Researcher: A tryptophan on one of the target's strands meets two helices of this 68-residue minibinder. The target is a DUF4440 domain-containing protein from Pseudomonadota, possibly just one domain of it.

Target: MNAIIIPSLSLLLSLEEGVWRAFVAGDADADAALLDDDFVGVYASGFSNRDEHVAPLRAGPAAVRYQLDQARLVWAAPGAGLLSYRAQWLRPNAEQEETMYISSLWLRRDGRWRNLFSQDTPVP

Starting binder: RSFSSSGGSMTAEELRAFLRWLAERLDPESAEELAEQAQDPEYQRELRRPFRFLIRAFREARRREAEQ

The two are predicted to dock like this:
């Protein structure tokens, strides 16, 4: 029997930071473990599914460094939560950091939290 | 003479379909609670704004996968 858990802001943010740590490490398996099978990403480059999110990490890190702030719990329900936050980060081989606002939907199933949806809103 | 866009309104049917899809991916106890909350029309109306863009992106992504 699974406990009903309404996620806190700190829980969702720690899960999100797990994805960013995977980006910095180039850790494809860690990234995959945090994504739902039905994951949808909406990025400047287009839509992404779970495999497409993970595959680039097999070639190396996706981020040199990152800083997350302005985190907000937009919606919370039993076993689900919608997080929004700002990220400032640097891509490999880039000279300037990027700023984005990100929304991420997390679900809990079988004792594990999985990212089901992520959307980036780039700051021009 | 202004042309205001009312695009982005989400129907109750679209929200219900998304919540049902979401419930299928939750543990049973959580799905039951969400389904109970989703029966409240006021709760549904409050959810339409924060989920409007997410649901549209979700539907578009699934449509594109079905075309492959």
């Amino acid at each position: 029997m699974n406990a009903i858990i309404i996620p806190s802001l700190s829980l969702l943010l720690s899960l999100e930071e797990g994805v960013w740590r995977a980006f910095v490490a180039g850790d494809a398996d860690a990234d995959a473990a945090l994504l739902d099978d039905d994951f949808v990403g909406v990025y400047a480059s287009g839509f992404s599914n779970r495999d497409e999110h993970v595959a680039p990490l097999r070639a190396g890190p996706a981020a040199v460094r990152y800083q997350l702030d302005q985190a907000r719990l937009v919606w919370a329900a039993p076993g689900a939560g919608l997080l929004s936050y700002r990220a400032q980060w640097l891509r490999p081989n880039a000279e300037q950091e990027e700023t984005m606002y990100i929304s991420s939907l997390w679900l809990r199933r079988d004792g594990r939290w999985r990212n089901l949806f992520s959307q980036d809103t780039p700051v021009p | 003479r202004s042309f205001s866009s009312s695009g982005g309104s989400m129907t109750a049917e679209e929200l219900r379909a998304f919540l049902r899809w979401l419930a299928e991916r939750l543990d049973p106890e959580s799905a039951e609670e969400l389904a109970e909350q989703a029966q409240d029309p006021e709760y549904q109306r409050e959810l339409r704004r924060p989920f409007r863009f997410l649901i549209r992106a979700f539907r578009e992504a699934r449509r594109r996968e079905a075309e492959q």

Modeller: That is target W75, touched by binder L22, Y43, L47 and F51. Every structure and binding outcome here is computed, and none is measured. Each step makes replacements in the template, the best design so far.

Researcher: Is predicted binding impaired by E24L+R25A+E29L?

Modeller: Yes, severely, and no reliable pose emerges. In the template, helix 1's R25 forms a salt bridge with target D38, while E24 grazes target R109 and E29 grazes the target's N-terminus. Losing the bridge is a plausible cause, but three charges vanish together.

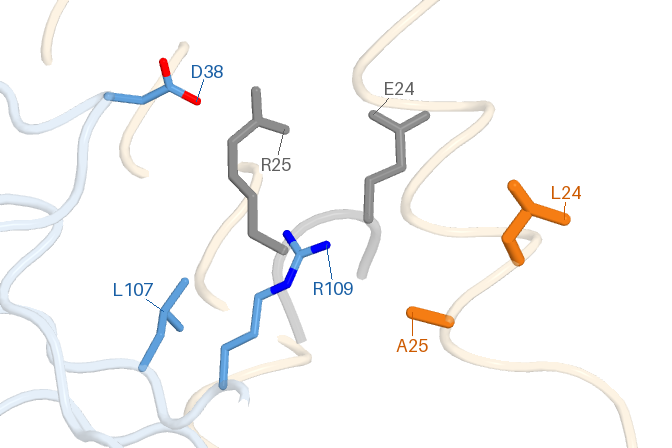
R25A and E24L near target D38, L107 and R109, overlaid on the template's pose, with old side chains gray, new ones orange and target residues blue. Each close-up shows one of several predicted models, with close polar atoms joined by dashes; some don't hold up in repeat predictions, and the text doesn't count them.

Researcher: Does F53Q favour binding or disfavour it?

Modeller: Neither, the predictions suggest. Helix 3's F53 only brushes target Q119, and glutamine finds no lasting partner, so the ring probably contributes little. The template stays.

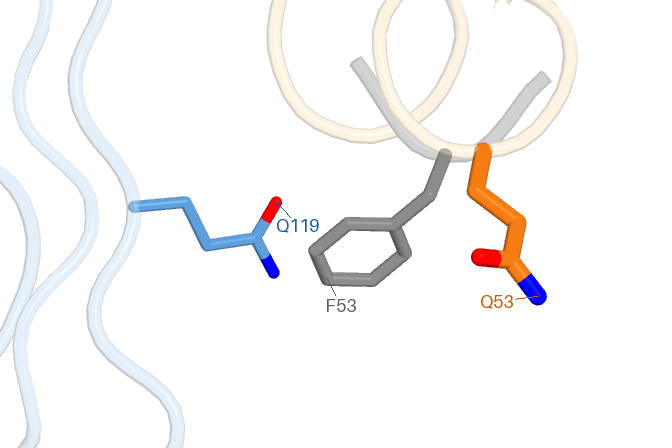
F53Q beside target Q119.

Researcher: Which word fits L26Y's modelled binding, stronger or weaker?

Modeller: Weaker, by far, with no dependable pose. L26, in the loop after helix 1, rests against target G79 and L107. Tyrosine's long, rigid ring and polar tip may not fit there.

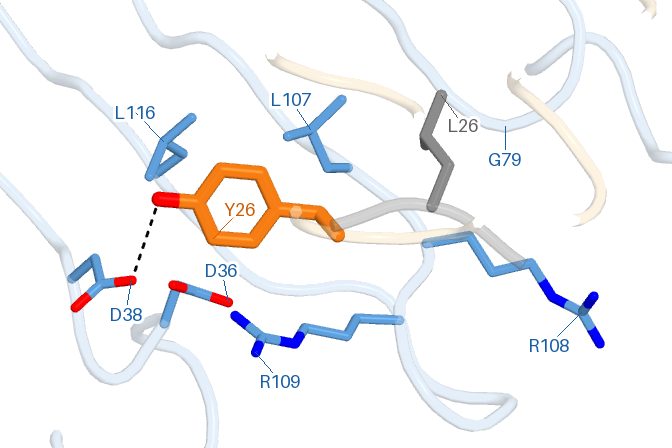
L26Y among target D38, G79, L107 and R109.

Researcher: How does computed binding shift, if at all, with L22I+L26V+S30T?

Modeller: It hardly shifts, so the template stands. Binder I22 and V26 both retain target L107, though they lose W75 and G79 respectively. T30 touches target P78 as serine does, and binder R25 gains target L116. Compact aliphatic side chains seem sufficient around L107.

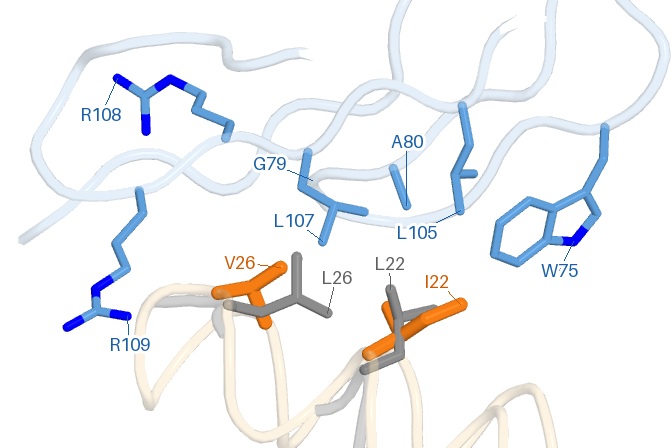
L26V and L22I near target W75, G79 and L107.

Researcher: Weaker or stronger in the predictions: the binder with L26R+D27N+L54I?

Modeller: Much weaker, with no trustworthy pose. Arginine puts a charge in L26's nonpolar spot. Asparagine lacks the charge for D27's salt bridge with target R108. Isoleucine reshapes helix 3's L54, which lies on target L105 and F117. Any of these could be responsible.

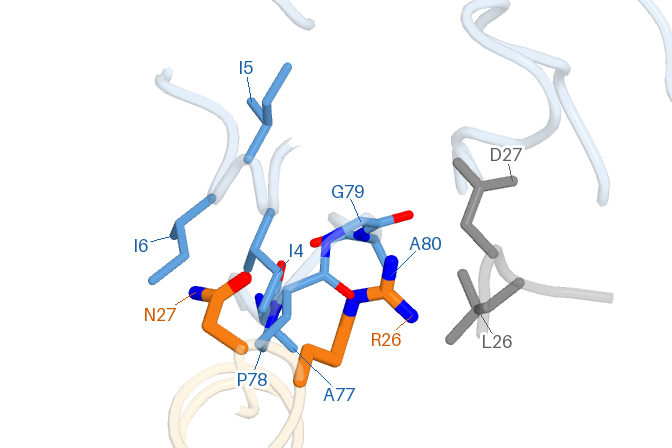
L26R and D27N overlaid on the template's pose, near target I4, P78 and G79.

Researcher: Is E24R+L54G+E60D bad news for predicted binding?

Modeller: Yes, it is, and the pose is uncertain. Glycine removes L54's packing on target L105 and F117 and tends to destabilise helices, making it my main suspect. But R24 also puts a positive charge near target R109, and D60 shortens a side chain that leans on target F47.

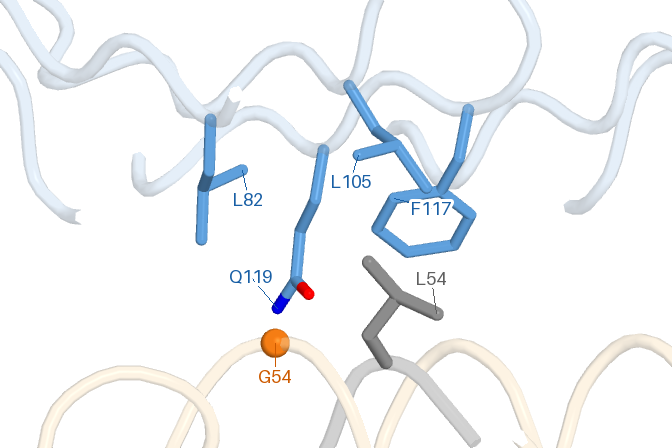
L54G facing target L82, L105, F117 and Q119.

Researcher: Does E29S impair modelled binding?

Modeller: No, it's preserved. Helix 2's E29 skims target M1, N2 and I4, whereas serine hydrogen-bonds to N2's backbone and nestles against I4. Contacts with a possibly mobile chain end may be worth little. The template is unchanged.

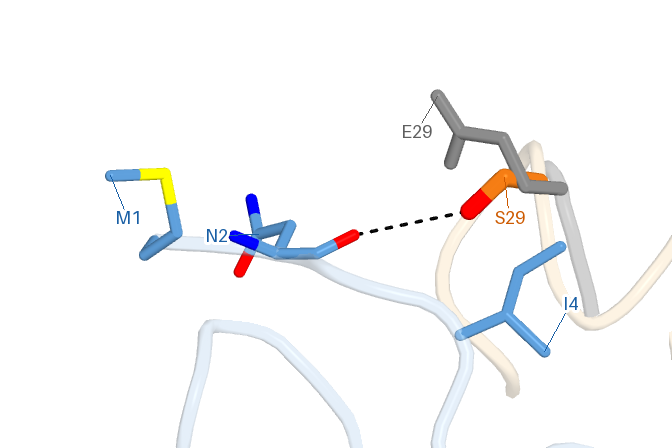
E29S beside target M1, N2 and I4.

Researcher: Do the predictions favour or disfavour S30D?

Modeller: They favour it, and it becomes the template. S30, early in helix 2, touches target P78, and aspartate extends that contact to G79. A closer fit to this loop may help, as may aspartate's general suitability near a helix's N-terminus.

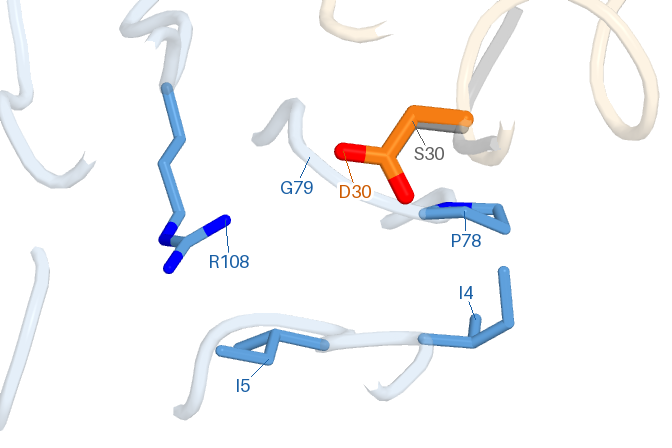
S30D near target P78, G79 and R108.

Researcher: Is stronger or weaker the word for the expected binding of E33I+F53L+A61H?

Modeller: Stronger, and all three carry forward. Binder I33 gives target P78 a nonpolar partner in place of glutamate. L53 remains peripheral, near target Q119, T121 and P122. H61 reaches target F47 as well as V40, which alanine already touches in the template. Elsewhere, binder L34 gains target A77, L22 trades W75 for A80, and D27 loses its salt bridge. Better nonpolar coverage could explain the gain, but no replacement is isolated.

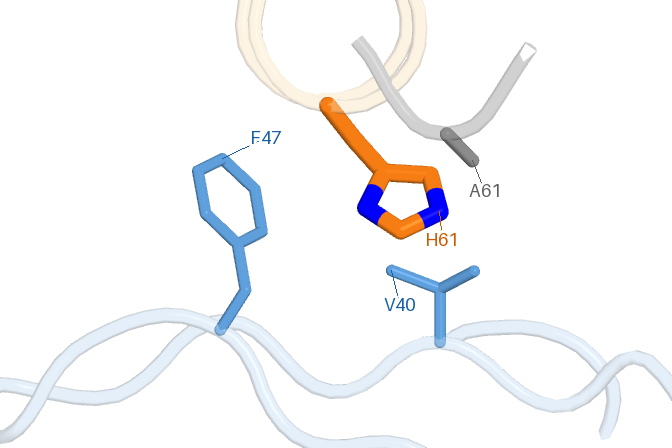
A61H beside target V40 and F47.

Researcher: Which way, if any, does L47E move predicted binding?

Modeller: Downward, so leucine stays. Helix 3's L47 sits against target A76 in this template, and glutamate holds no stable contact. Binder L34 also loses target A77, although D27's salt bridge returns. A carboxylate probably suits this nonpolar stretch poorly.

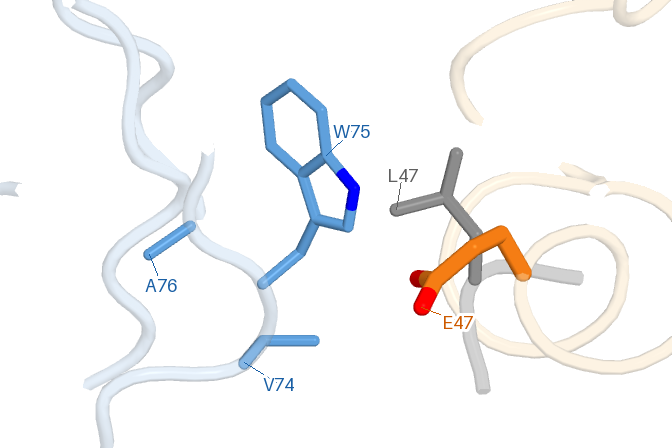
L47E near target V74, W75 and A76.

Researcher: Weaker or stronger, as modelled: F18L+L34E+F58N?

Modeller: Far weaker, without a credible pose. Binder F18, L34 and F58, one from each helix, contact target L105, A77 and F117 respectively. Shrinking the first and making the others polar may damage both the interface and the binder's own packing.

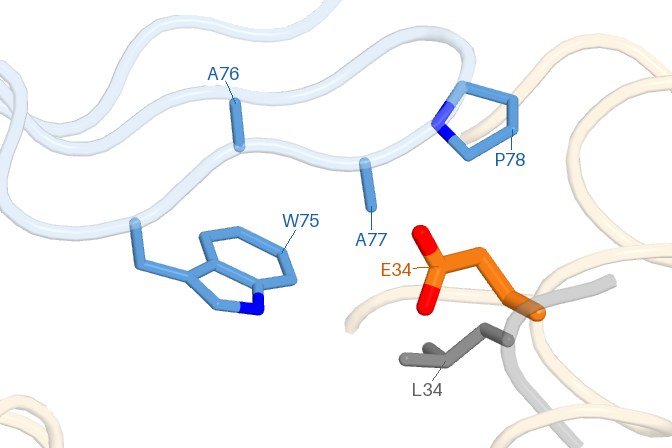
L34E near target W75, A76, A77 and P78.

Researcher: Is R64F bad news for computed binding?

Modeller: No, it's good news, and it joins the template. Near the end of helix 3, both side chains lie against target F47, and an aromatic ring plausibly pairs better with it in this pose. Binder E29 also gains a hydrogen bond to target N2, while F51 loses target L105.

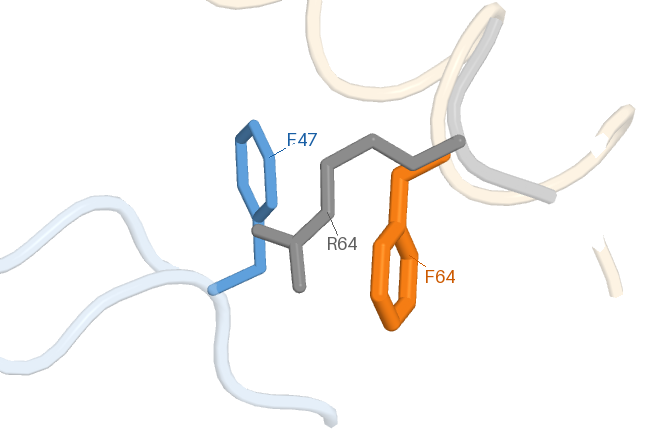
R64F beside target F47.

Researcher: Is expected binding impaired by E46Y?

Modeller: No, it holds about level, and the template remains. Helix 3's E46 has no regular target partner, and tyrosine only just reaches target W75, perhaps too lightly to matter. Binder D27 regains its bridge to target R108 without a clear benefit.

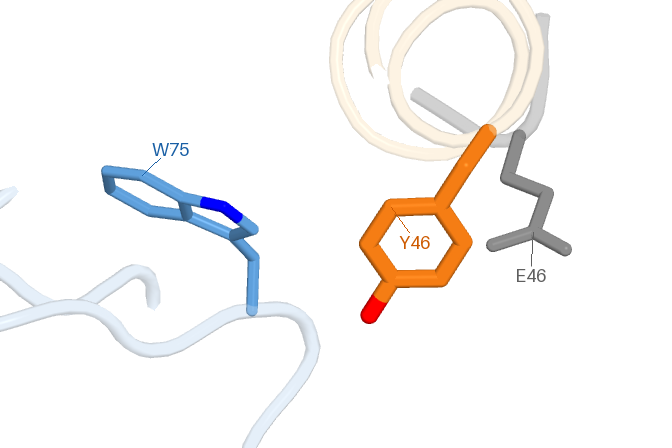
E46Y beside target W75.

Researcher: Does E60A favour or disfavour modelled binding?

Modeller: Neither, it seems, so E60 stays. Glutamate lies along target F47, whereas alanine scarcely reaches it, and binder E29 lets go of target N2. Neither contact appears essential here.

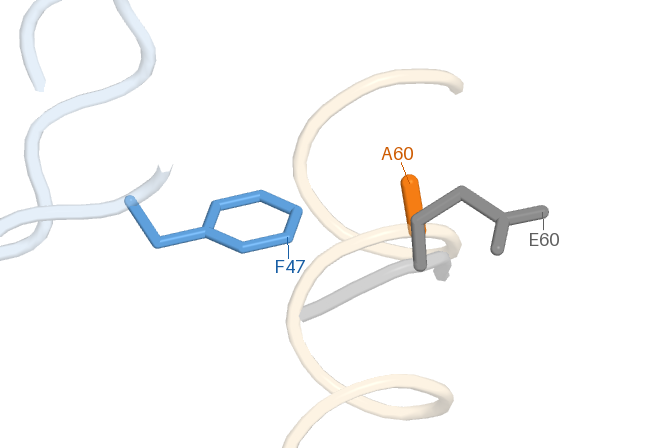
E60A beside target F47.

Researcher: Stronger or weaker: which describes the prediction for E46Y+A57P+F64R?

Modeller: Stronger, making this the template. Binder Y46 now settles onto target W75. P57 keeps alanine's contacts with target V42 and F117 and adds V40. The restored R64 leaves F47, hydrogen-bonds to the backbone of target F39 and S48, and touches N49. Binder F18 moves from target L105 to F117.

Proline often bends a helix and might reseat this one. That could explain why arginine now serves well, although phenylalanine is preferred in the earlier setting. E46Y alone is neutral there, so the combination may matter, but proline is never tested separately.

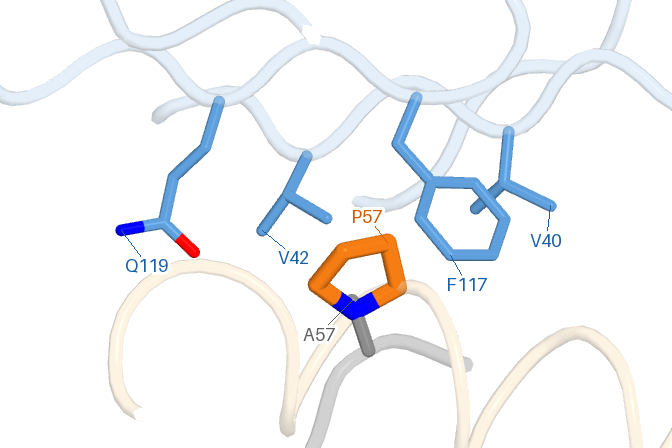
A57P near target V40, V42, F117 and Q119, with the old binder overlaid on the new pose.

Researcher: Does computed binding shift with R16D+E32R+R52E?

Modeller: It shifts sharply downward, so the template holds. None of these binder positions has a persistent target contact before or after, yet R64 loses its hydrogen bonds to the target backbone. Local contacts don't explain that. The charge reversals might disturb the binder's fold or overall electrostatics.

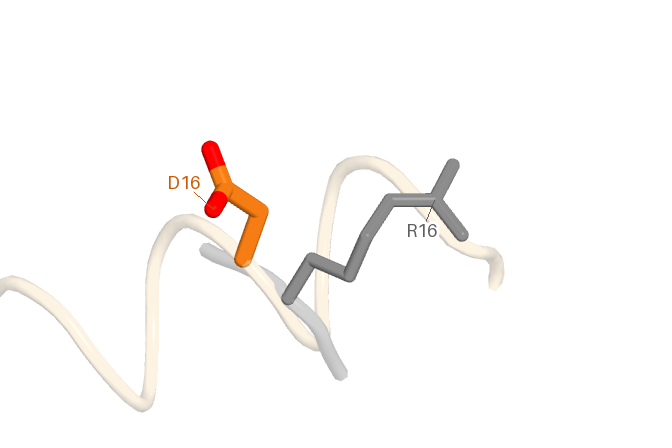
R16D, with no target residue close enough to be drawn.

Researcher: Weaker or stronger in prediction: the binder with F51S+R56L+E60A?

Modeller: Much weaker, and the pose moves. Binder F51 lies on target W75, whereas serine merely grazes V74. Position 56 leaves target V42 for light contact with F117 and Q119, and position 60 trades V40 and F47 for F117. Binder F18 and W21 both lose target F117. Since E60A alone is tolerated in an earlier template, I suspect the lost F51 ring, though R56L may contribute.

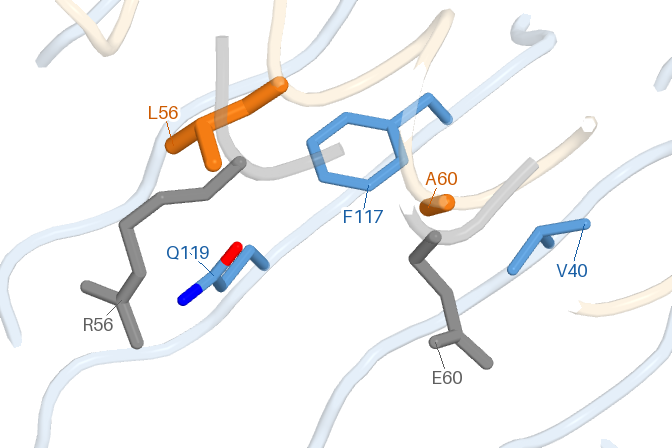
E60A and R56L near target V40, F117 and Q119, with the old binder overlaid on the new pose.

Researcher: Which design is best overall?

Modeller: The one carrying S30D+E33I+E46Y+F53L+A57P+A61H, with R64 as at the start. Its predicted binding is far better than the starting binder's, and its modelled interface is confident.

Final binder: RSFSSSGGSMTAEELRAFLRWLAERLDPEDAEILAEQAQDPEYQRYLRRPFRLLIRPFREHRRREAEQ

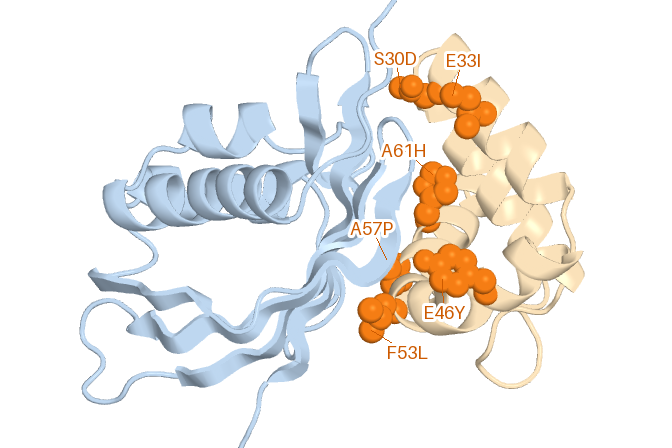
The final complex, with the target pale blue, the binder pale orange and side chains that differ from the start as orange spheres.

Researcher: What does this target want from a binder?

Modeller: The predictions favour broad nonpolar coverage of its strands. Target W75 takes binder L22, Y46, L47 and F51, plus a hydrogen bond from Y43. Target F117 takes F18, W21, L54, P57 and F58. Target L107 suits compact aliphatic residues at binder positions 22 and 26, and the P78 loop suits D30, with I33 alongside.

Around that patch, the favoured design pairs binder R25 with target D38, D27 with target R108, and R64 with the target backbone, although the preference at 64 seems to depend on its neighbours. Binder positions 29, 53 and 60 tolerate some change.

The predictions argue most directly against tyrosine at binder position 26 and glutamate at 47. Less certainly, because the replacements come in groups, they disfavour making the nonpolar contacts small or polar, removing the salt-bridging charges, and reversing several charges away from the interface.